User: What is the target?

Advisor: It is bS20, a protein of the small ribosomal subunit, from Planctomycetota. The structures and binding effects discussed here are computational predictions, with no experimental measurements behind them.

User: Here are the sequences.

Target: MPNSKSAEKRVRQNKKQNAVNNHRKRLIKEGTRQFMNAVLEGDVVKAELQLRSATAILDRVAGKRTIHPNTAARRKSLLARKLNALRSPTANVVVTKPGKSKAKASKTA

Starting antibody Fv: VH: QVQLQQPGAELVKPGASVRLSCKASGYTSTSGYMYWVRQRPGQGLQSIGGISTKSGTANFNERFKTKATLTVDKSSSIAYLQLNSLTSEDSAVYYCTRREVIKNGIITEYWGQGTLVTVSA VL: DIQMTQTTSSLSASLGDRVTISCRASQDIIDFLNWYQQKPDGTVKLLIYYDDNLQSGVSSRFSGSGSGTDYSLTIKNLEQEDIATYFCQQAFLLPRTFGGGTKLEIK

Folding the sequences together gives this model.
């Protein structure tokens, strides 16, 4: 049982720091969600912009040591792989009304 | 009030093809993701693939790349799943689902009632 | 394709219990995991999206948690209507893939 003022101060500081860390982790989740929504829409330009934003949040939060730099690097790599998969051609041609659009190689998320 | 309408049943012979339809109505978003899932009797859910209604880009589970074709007709709001070279292992309920991103990144998802495909000699 | 594993295929519990259903991904899916409920009549419903977001109209007795490769669904104050099979699904890479399901029964 802590019986010193130093122990009591450490408890208060840990509680405050945990609240800040949780907020920063929530920012990461929100930025990642924005990127993934752009990918779901199939909007490569928007997805590239949102990847830059999510990457900036990851770098900033890692710089504050809320997450390990290796964790940030791994997540940035995973998000980049997701964007690259969206750019890669795969499978089926879109069926559209005649005279509206050209067939093109499809990209996947 | 988004609704996804699927035919109730299809009876087909081995080796044949079938095209399953999923008609969407009542949605409030112009973009979304149409996804197809099958469930064989007594088994779990098995993803087939999906198609973006905005870009028309499709993706497939590896097991279905040669079995399935996904298309969408934006003017009629109908998505199609074509299954080729049917065998008895393709007998299942086939669901379509539509996933939309609405304001503030919220996801809404709707499911059709499913089409029972029976492959029988 | 990303493999999703639910090691518990069947779970029996009593009314009022708290149960936890586990799900593991074959790689980091960075919290892009959904939970679905399939009632005995075949009806499928989204419960939780992107790890911990409760879908509109779903009881707050349901909650999701996890990170990286390990995720769980918790149901508190178990009710008769919760008899169903529960599936996790990753939504990080397409095509989305499901776990094998966990059937919940009330004894």

Where does the antibody sit?

Advisor: On a mostly helical surface, where the target's basic K29, R33, R74, R75 and K82 surround its hydrophobic M36, L40, L78 and L79. I mark antibody residues HC for heavy chain or LC for light chain, numbered sequentially along each; unmarked residues are the target's.

LC I30, LC F32 and LC F92 cover much of the hydrophobic surface, while HC Y33 and HC V101 meet L40. LC D28 forms a salt bridge with R74, and LC D31, LC D51 and LC D52 each form one with K29. This is the initial parent sequence, meaning the best design so far.

User: Which way does predicted affinity move with HC G105->L/LC I30->M?

Advisor: It stays about level, so the parent sequence stands. In CDR-L1, methionine covers R75, L78 and L79 just as isoleucine does. In CDR-H3, leucine trades glycine's faint touch on N37 for contact with E30 and a backbone hydrogen bond to R33, but the antibody shifts and HC F60 leaves N92.

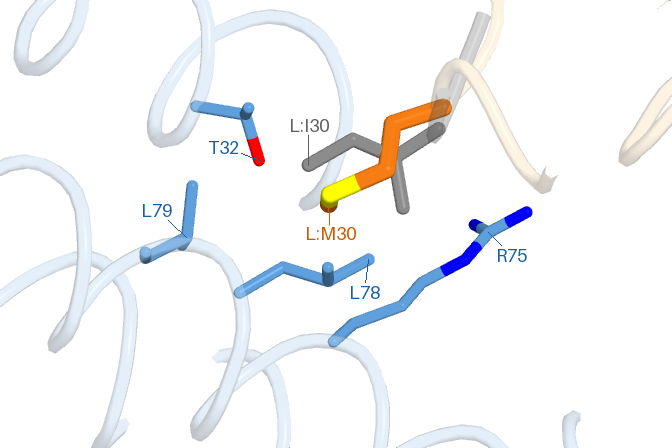
LC I30->M is shown near T32, R75, L78 and L79, with the old side chain gray, the new one orange and target residues blue. Each close-up shows one of several predicted models, with close polar atoms joined by dashes; a bond that most other predictions lack is treated as absent in the text.

User: Is the predicted effect of LC D31->Y/LC D52->E/LC F92->L positive, negative or null?

Advisor: Positive, and this candidate becomes the parent sequence. LC Y31 rests against K29 without aspartate's salt bridge. LC E52, in CDR-L2, keeps the bridge to K29 but loses one to R26. LC L92, in CDR-L3, retains L78 and a backbone hydrogen bond to K82. The pose adjusts, and LC D28 gains a bridge to R75. This comparison cannot apportion the credit.

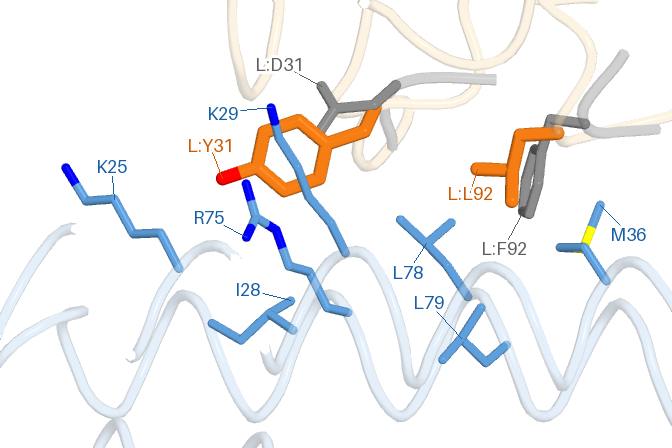
LC F92->L and LC D31->Y are shown with K25, I28, K29, M36, R75, L78 and L79.

User: Is LC L92->F expected to outperform the parent sequence?

Advisor: No, it is predicted to underperform, so leucine stays. The restored ring adds M36 to the L78 contact, but the antibody moves, and HC V101 loses E41 while HC G105 loses its backbone hydrogen bond to N37. Leucine may let both chains seat better together.

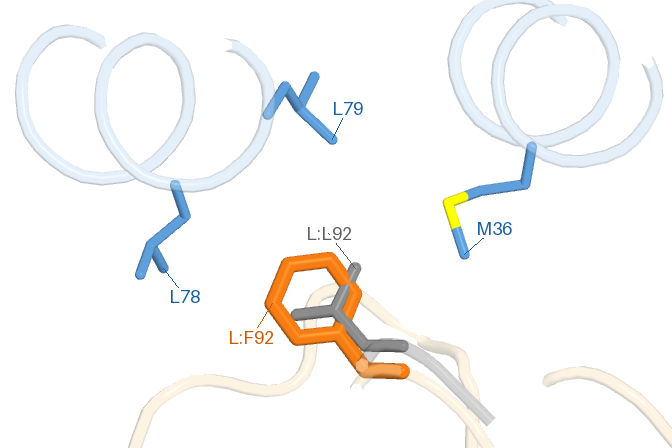
LC L92->F is shown beside M36, L78 and L79.

User: Does HC A58->W/LC D28->Q/LC L94->Y reduce the modelled hold on the target?

Advisor: Yes, the modelled hold weakens. Tryptophan in CDR-H2 spreads over P89, T90, A91 and V93, where alanine only grazes V93. LC position 94 makes only slight contact before and after. Neutral LC Q28 still lies against R75 but forfeits the bridges to R74 and R75, a plausible cost that is not isolated here.

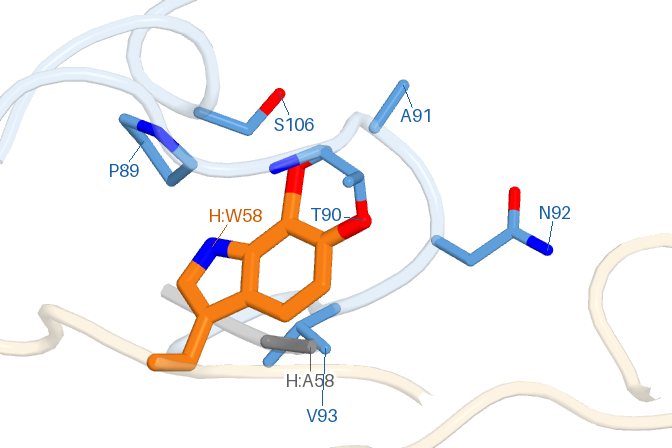
HC A58->W is shown near P89 through V93 and S106, with the old binder overlaid on the new pose.

User: Is HC T57->H/LC Y50->Q/LC L92->Q predicted to bind better, worse or the same?

Advisor: Far worse, by prediction. Histidine gives CDR-H2 a new contact with T90, but LC Q50 abandons tyrosine's packing on R33, and LC Q92 only brushes L78 and loses the hydrogen bond to K82. Replacing a ring and a hydrophobic side chain with polar amides probably loosens the light chain's fit.

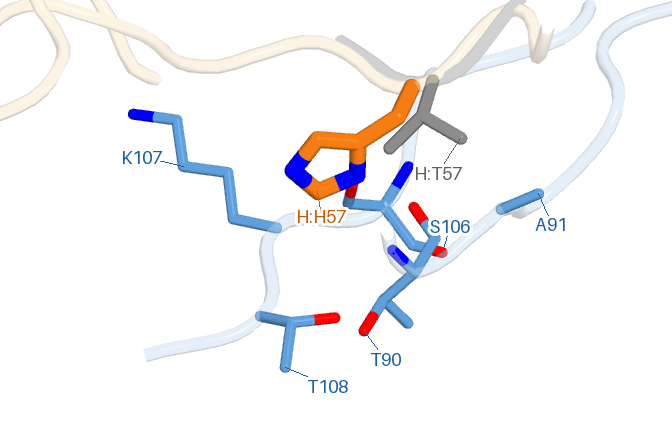
HC T57->H is shown with T90, A91 and S106 through T108, the old binder superposed on the new pose.

User: Where does computed affinity go with HC G56->S/LC Y31->D/LC A91->Y?

Advisor: Essentially nowhere, and the parent sequence is kept. HC position 56 has no lasting contact either way. LC D31 exchanges packing on K29 for a salt bridge, and LC Y91 gains a backbone hydrogen bond to K82. Meanwhile CDR-H3 loses contacts with N37, L40 and E41, so gains and losses may cancel.

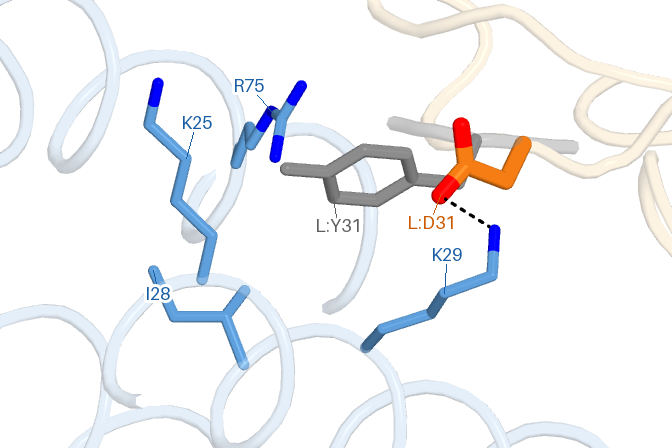
LC Y31->D is shown among K25, I28, K29 and R75.

User: What is the predicted effect of HC S52->I/LC E52->D?

Advisor: Positive, so both mutations enter the parent sequence. In CDR-H2, serine makes no stable contact, whereas isoleucine lightly reaches V39, L40 and G42. LC D52, the starting residue again, keeps the K29 bridge. As the pose shifts, HC K54 meets E41 and G42, and LC D51 packs against K29. A hydrophobic side chain suits the L40 area, though either mutation could be responsible.

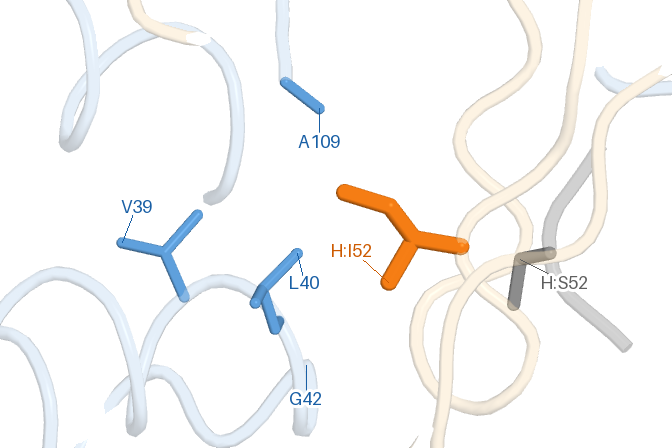
HC S52->I is shown with V39, L40, G42 and A109.

User: Does HC G105->L on its own beat the parent sequence in the predictions?

Advisor: No, it falls short. Leucine lies against R33 and Q34, but glycine's backbone hydrogen bond to N37 disappears. That bond is absent from the starting design, which may explain why the same mutation, paired with LC I30->M, has no net cost there.

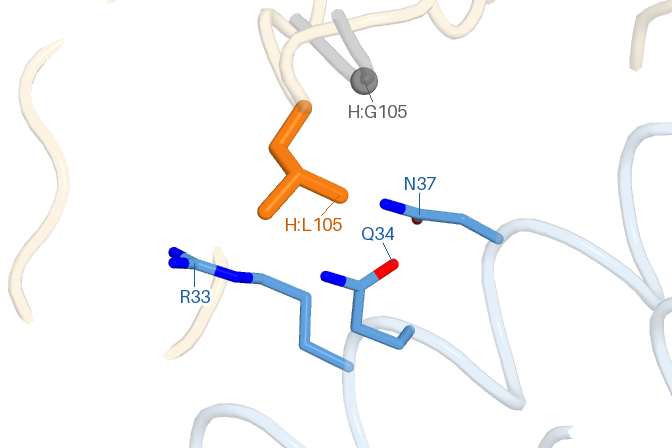
HC G105->L is shown beside R33, Q34 and N37.

User: Is HC I51->V/LC Y31->D expected to loosen the hold?

Advisor: Yes, the expected hold is reduced. HC V51 keeps isoleucine's contact with V93. LC D31 touches K29, as tyrosine does, but forms no salt bridge this time, and LC D51 loses its packing there. Giving up the ring without gaining a charge pair may be the cost.

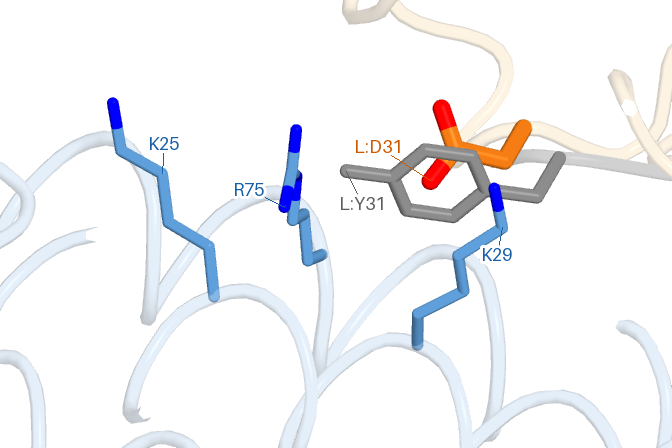
LC Y31->D is shown with K25, K29 and R75.

User: How does LC F32->R/LC Y49->S compare in predicted binding?

Advisor: It is predicted to be far worse, and no reliable pose emerges. In the parent sequence, LC F32 covers T32 and M36, while the framework residue LC Y49 just skims R33. Arginine plausibly suits neither that uncharged patch nor its basic surroundings, but losing the tyrosine could also matter.

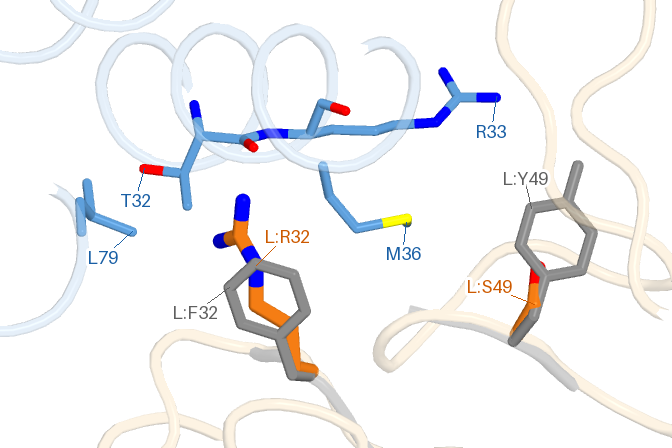
LC F32->R and LC Y49->S are shown near T32, R33, M36 and L79, with the variant placed on the earlier design's pose.

User: In which direction does HC G32->F/HC G105->N/LC Y31->Q take predicted affinity?

Advisor: Sharply downward. HC F32, in CDR-H1, finds no stable contact where glycine grazes L40. HC N105 touches N37 but loses the backbone hydrogen bond, and LC Q31 still meets K29. These changes hardly explain so large a drop; replacing two glycines might also strain the loops.

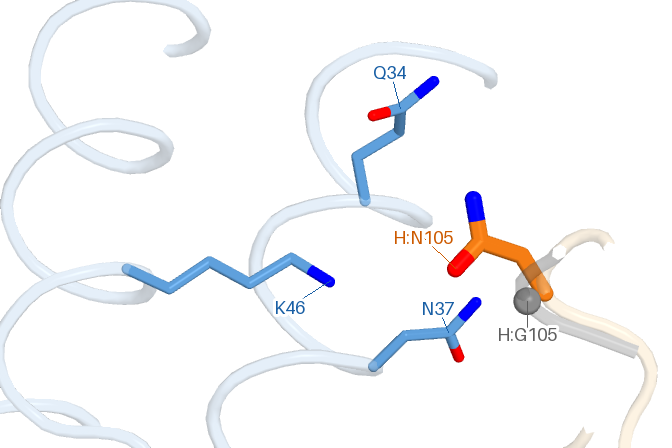
HC G105->N is shown with Q34, N37 and K46.

User: Is the computed effect of HC A58->N/HC R99->L/LC Y31->I positive, negative or null?

Advisor: Roughly null, so nothing is carried forward. HC N58 is as peripheral as alanine, HC L99 preserves arginine's packing on L40, and LC I31 preserves tyrosine's on K29. Hydrocarbon surface seems able to serve in both places, at least in this combination.

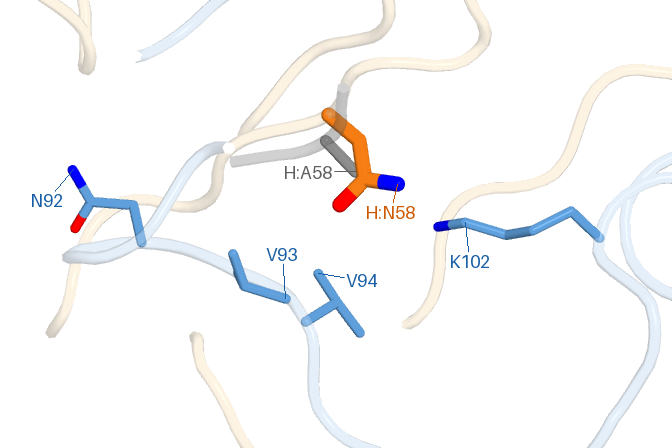
HC A58->N is shown near N92, V93, V94 and K102.

User: Is LC L93->D predicted to outperform the parent sequence?

Advisor: Yes, it comes out ahead and becomes the parent sequence. Leucine at this CDR-L3 position has no consistent partner, while aspartate lies against K82 and forms a salt bridge, the likely source of the gain. LC L92 now packs on K82 instead of hydrogen bonding to it, LC Y31 reaches I28, and HC R99 hydrogen bonds to N37.

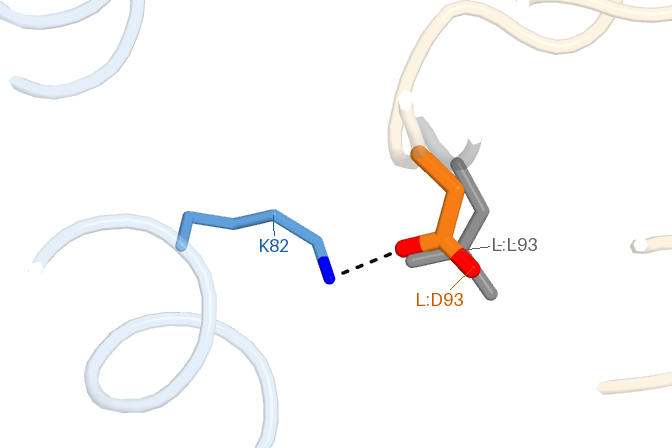
LC L93->D is shown beside K82.

User: Does HC S31->G/LC D28->E/LC L92->V weaken the modelled hold?

Advisor: Yes, it is weaker in the model. HC G31 gives up a slight touch on E41. LC E28 keeps its charge yet bridges only R75, losing R74. LC V92 contacts L78 instead of K82, and LC I30 slips off L79. Side-chain length may matter at both light-chain positions.

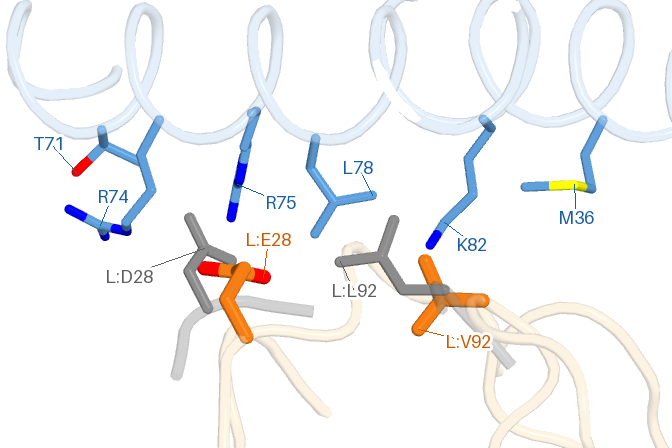
LC D28->E and LC L92->V are shown with M36, T71, R74, R75, L78 and K82.

User: Is HC I52->P better, worse or the same in predicted binding?

Advisor: Far worse, as computed. Isoleucine packs against L40 in the current parent sequence, but proline scarcely reaches it, and LC L94 loses L40 too. The hydrophobic cover there thins, and proline's constrained backbone may also distort CDR-H2.

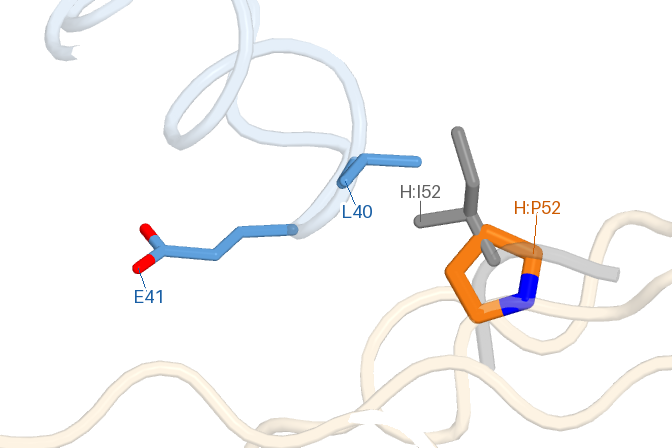
HC I52->P is shown near L40 and E41, with the old binder overlaid on the new pose.

User: Which way does expected affinity move with LC Y31->S?

Advisor: Downward. Tyrosine spans K25, I28 and K29, whereas serine only grazes K29. The antibody shifts, with LC D28 losing its packing on R75 and LC I30 leaving L79. Together with the tolerated isoleucine, this suggests the position benefits from a sizeable nonpolar surface.

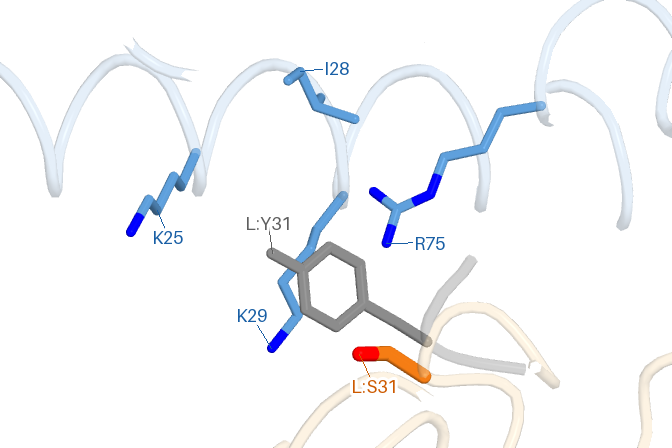
LC Y31->S is shown with K25, I28, K29 and R75.

User: What effect is predicted for HC S55->N/LC N53->R?

Advisor: A negative one. HC position 55 only skims L86 either way. In CDR-L2, LC R53 gains a salt bridge with E30 but presses its positive charge close to R33, which asparagine touches lightly. Repulsion may outweigh the new bridge, and LC Y31 also loses I28.

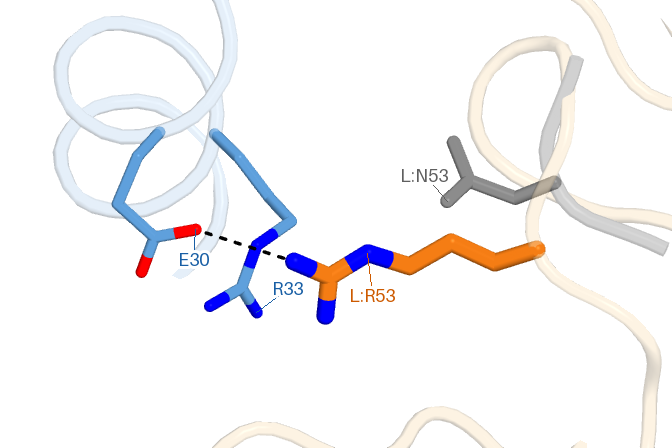
LC N53->R is shown with E30 and R33.

User: Is HC K54->R/HC A58->I expected to surpass the parent sequence?

Advisor: No, predicted binding is on par. HC R54 extends lysine's G42 contact to E41 and D43, forming a salt bridge with D43. HC I58, however, loses alanine's packing on V93 and backbone hydrogen bond to T90. The two effects may offset each other.

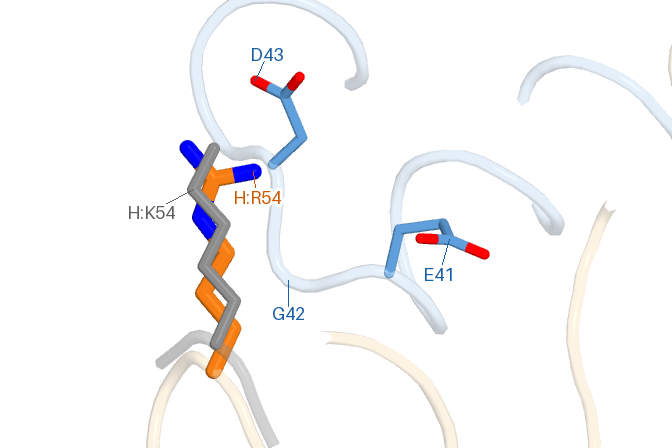
HC K54->R is shown beside E41, G42 and D43.

User: Which design is best overall?

Advisor: The one carrying HC S52->I/LC D31->Y/LC F92->L/LC L93->D. It is predicted to bind far better than the start, with a confidently modelled interface.

Final sequence: VH: QVQLQQPGAELVKPGASVRLSCKASGYTSTSGYMYWVRQRPGQGLQSIGGIITKSGTANFNERFKTKATLTVDKSSSIAYLQLNSLTSEDSAVYYCTRREVIKNGIITEYWGQGTLVTVSA VL: DIQMTQTTSSLSASLGDRVTISCRASQDIIYFLNWYQQKPDGTVKLLIYYDDNLQSGVSSRFSGSGSGTDYSLTIKNLEQEDIATYFCQQALDLPRTFGGGTKLEIK

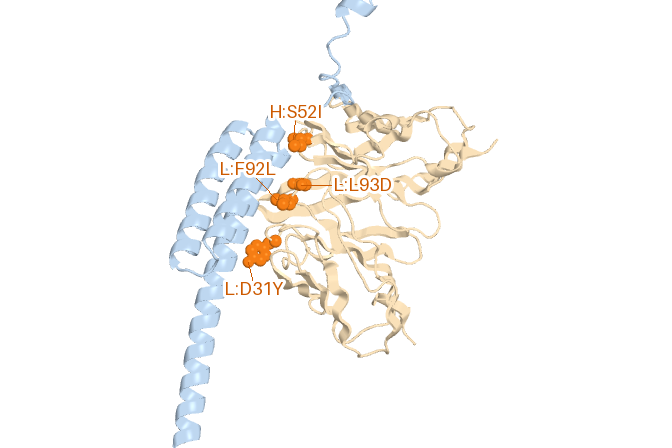
The final complex is shown with the target pale blue, the binder pale orange and side chains that differ from the start as orange spheres.

User: What does this target want from a binder?

Advisor: The predictions favor hydrophobic packing bordered by well-placed acids. LC I30 covers L78 and L79, LC F32 covers T32 and M36, and HC I52 joins HC Y33 at L40. LC Y31 and LC Y50 lay rings along the helix bearing K29 and R33. Aspartates meet the basic residues: LC D28 at R74 and R75, LC D51 and LC D52 at K29, and LC D93 at K82.

Single mutations give the clearest evidence, favoring aspartate over leucine at LC 93, leucine over phenylalanine at LC 92, tyrosine over serine at LC 31, isoleucine over proline at HC 52 and glycine over leucine at HC 105. Combined mutations more tentatively argue against adding positive charge near R33, putting polar residues in place of LC F32, LC Y50 or LC L92, and replacing LC D28. Extra contacts alone are a poor guide, since the predictions favor side chains that fit while preserving the rest of the interface.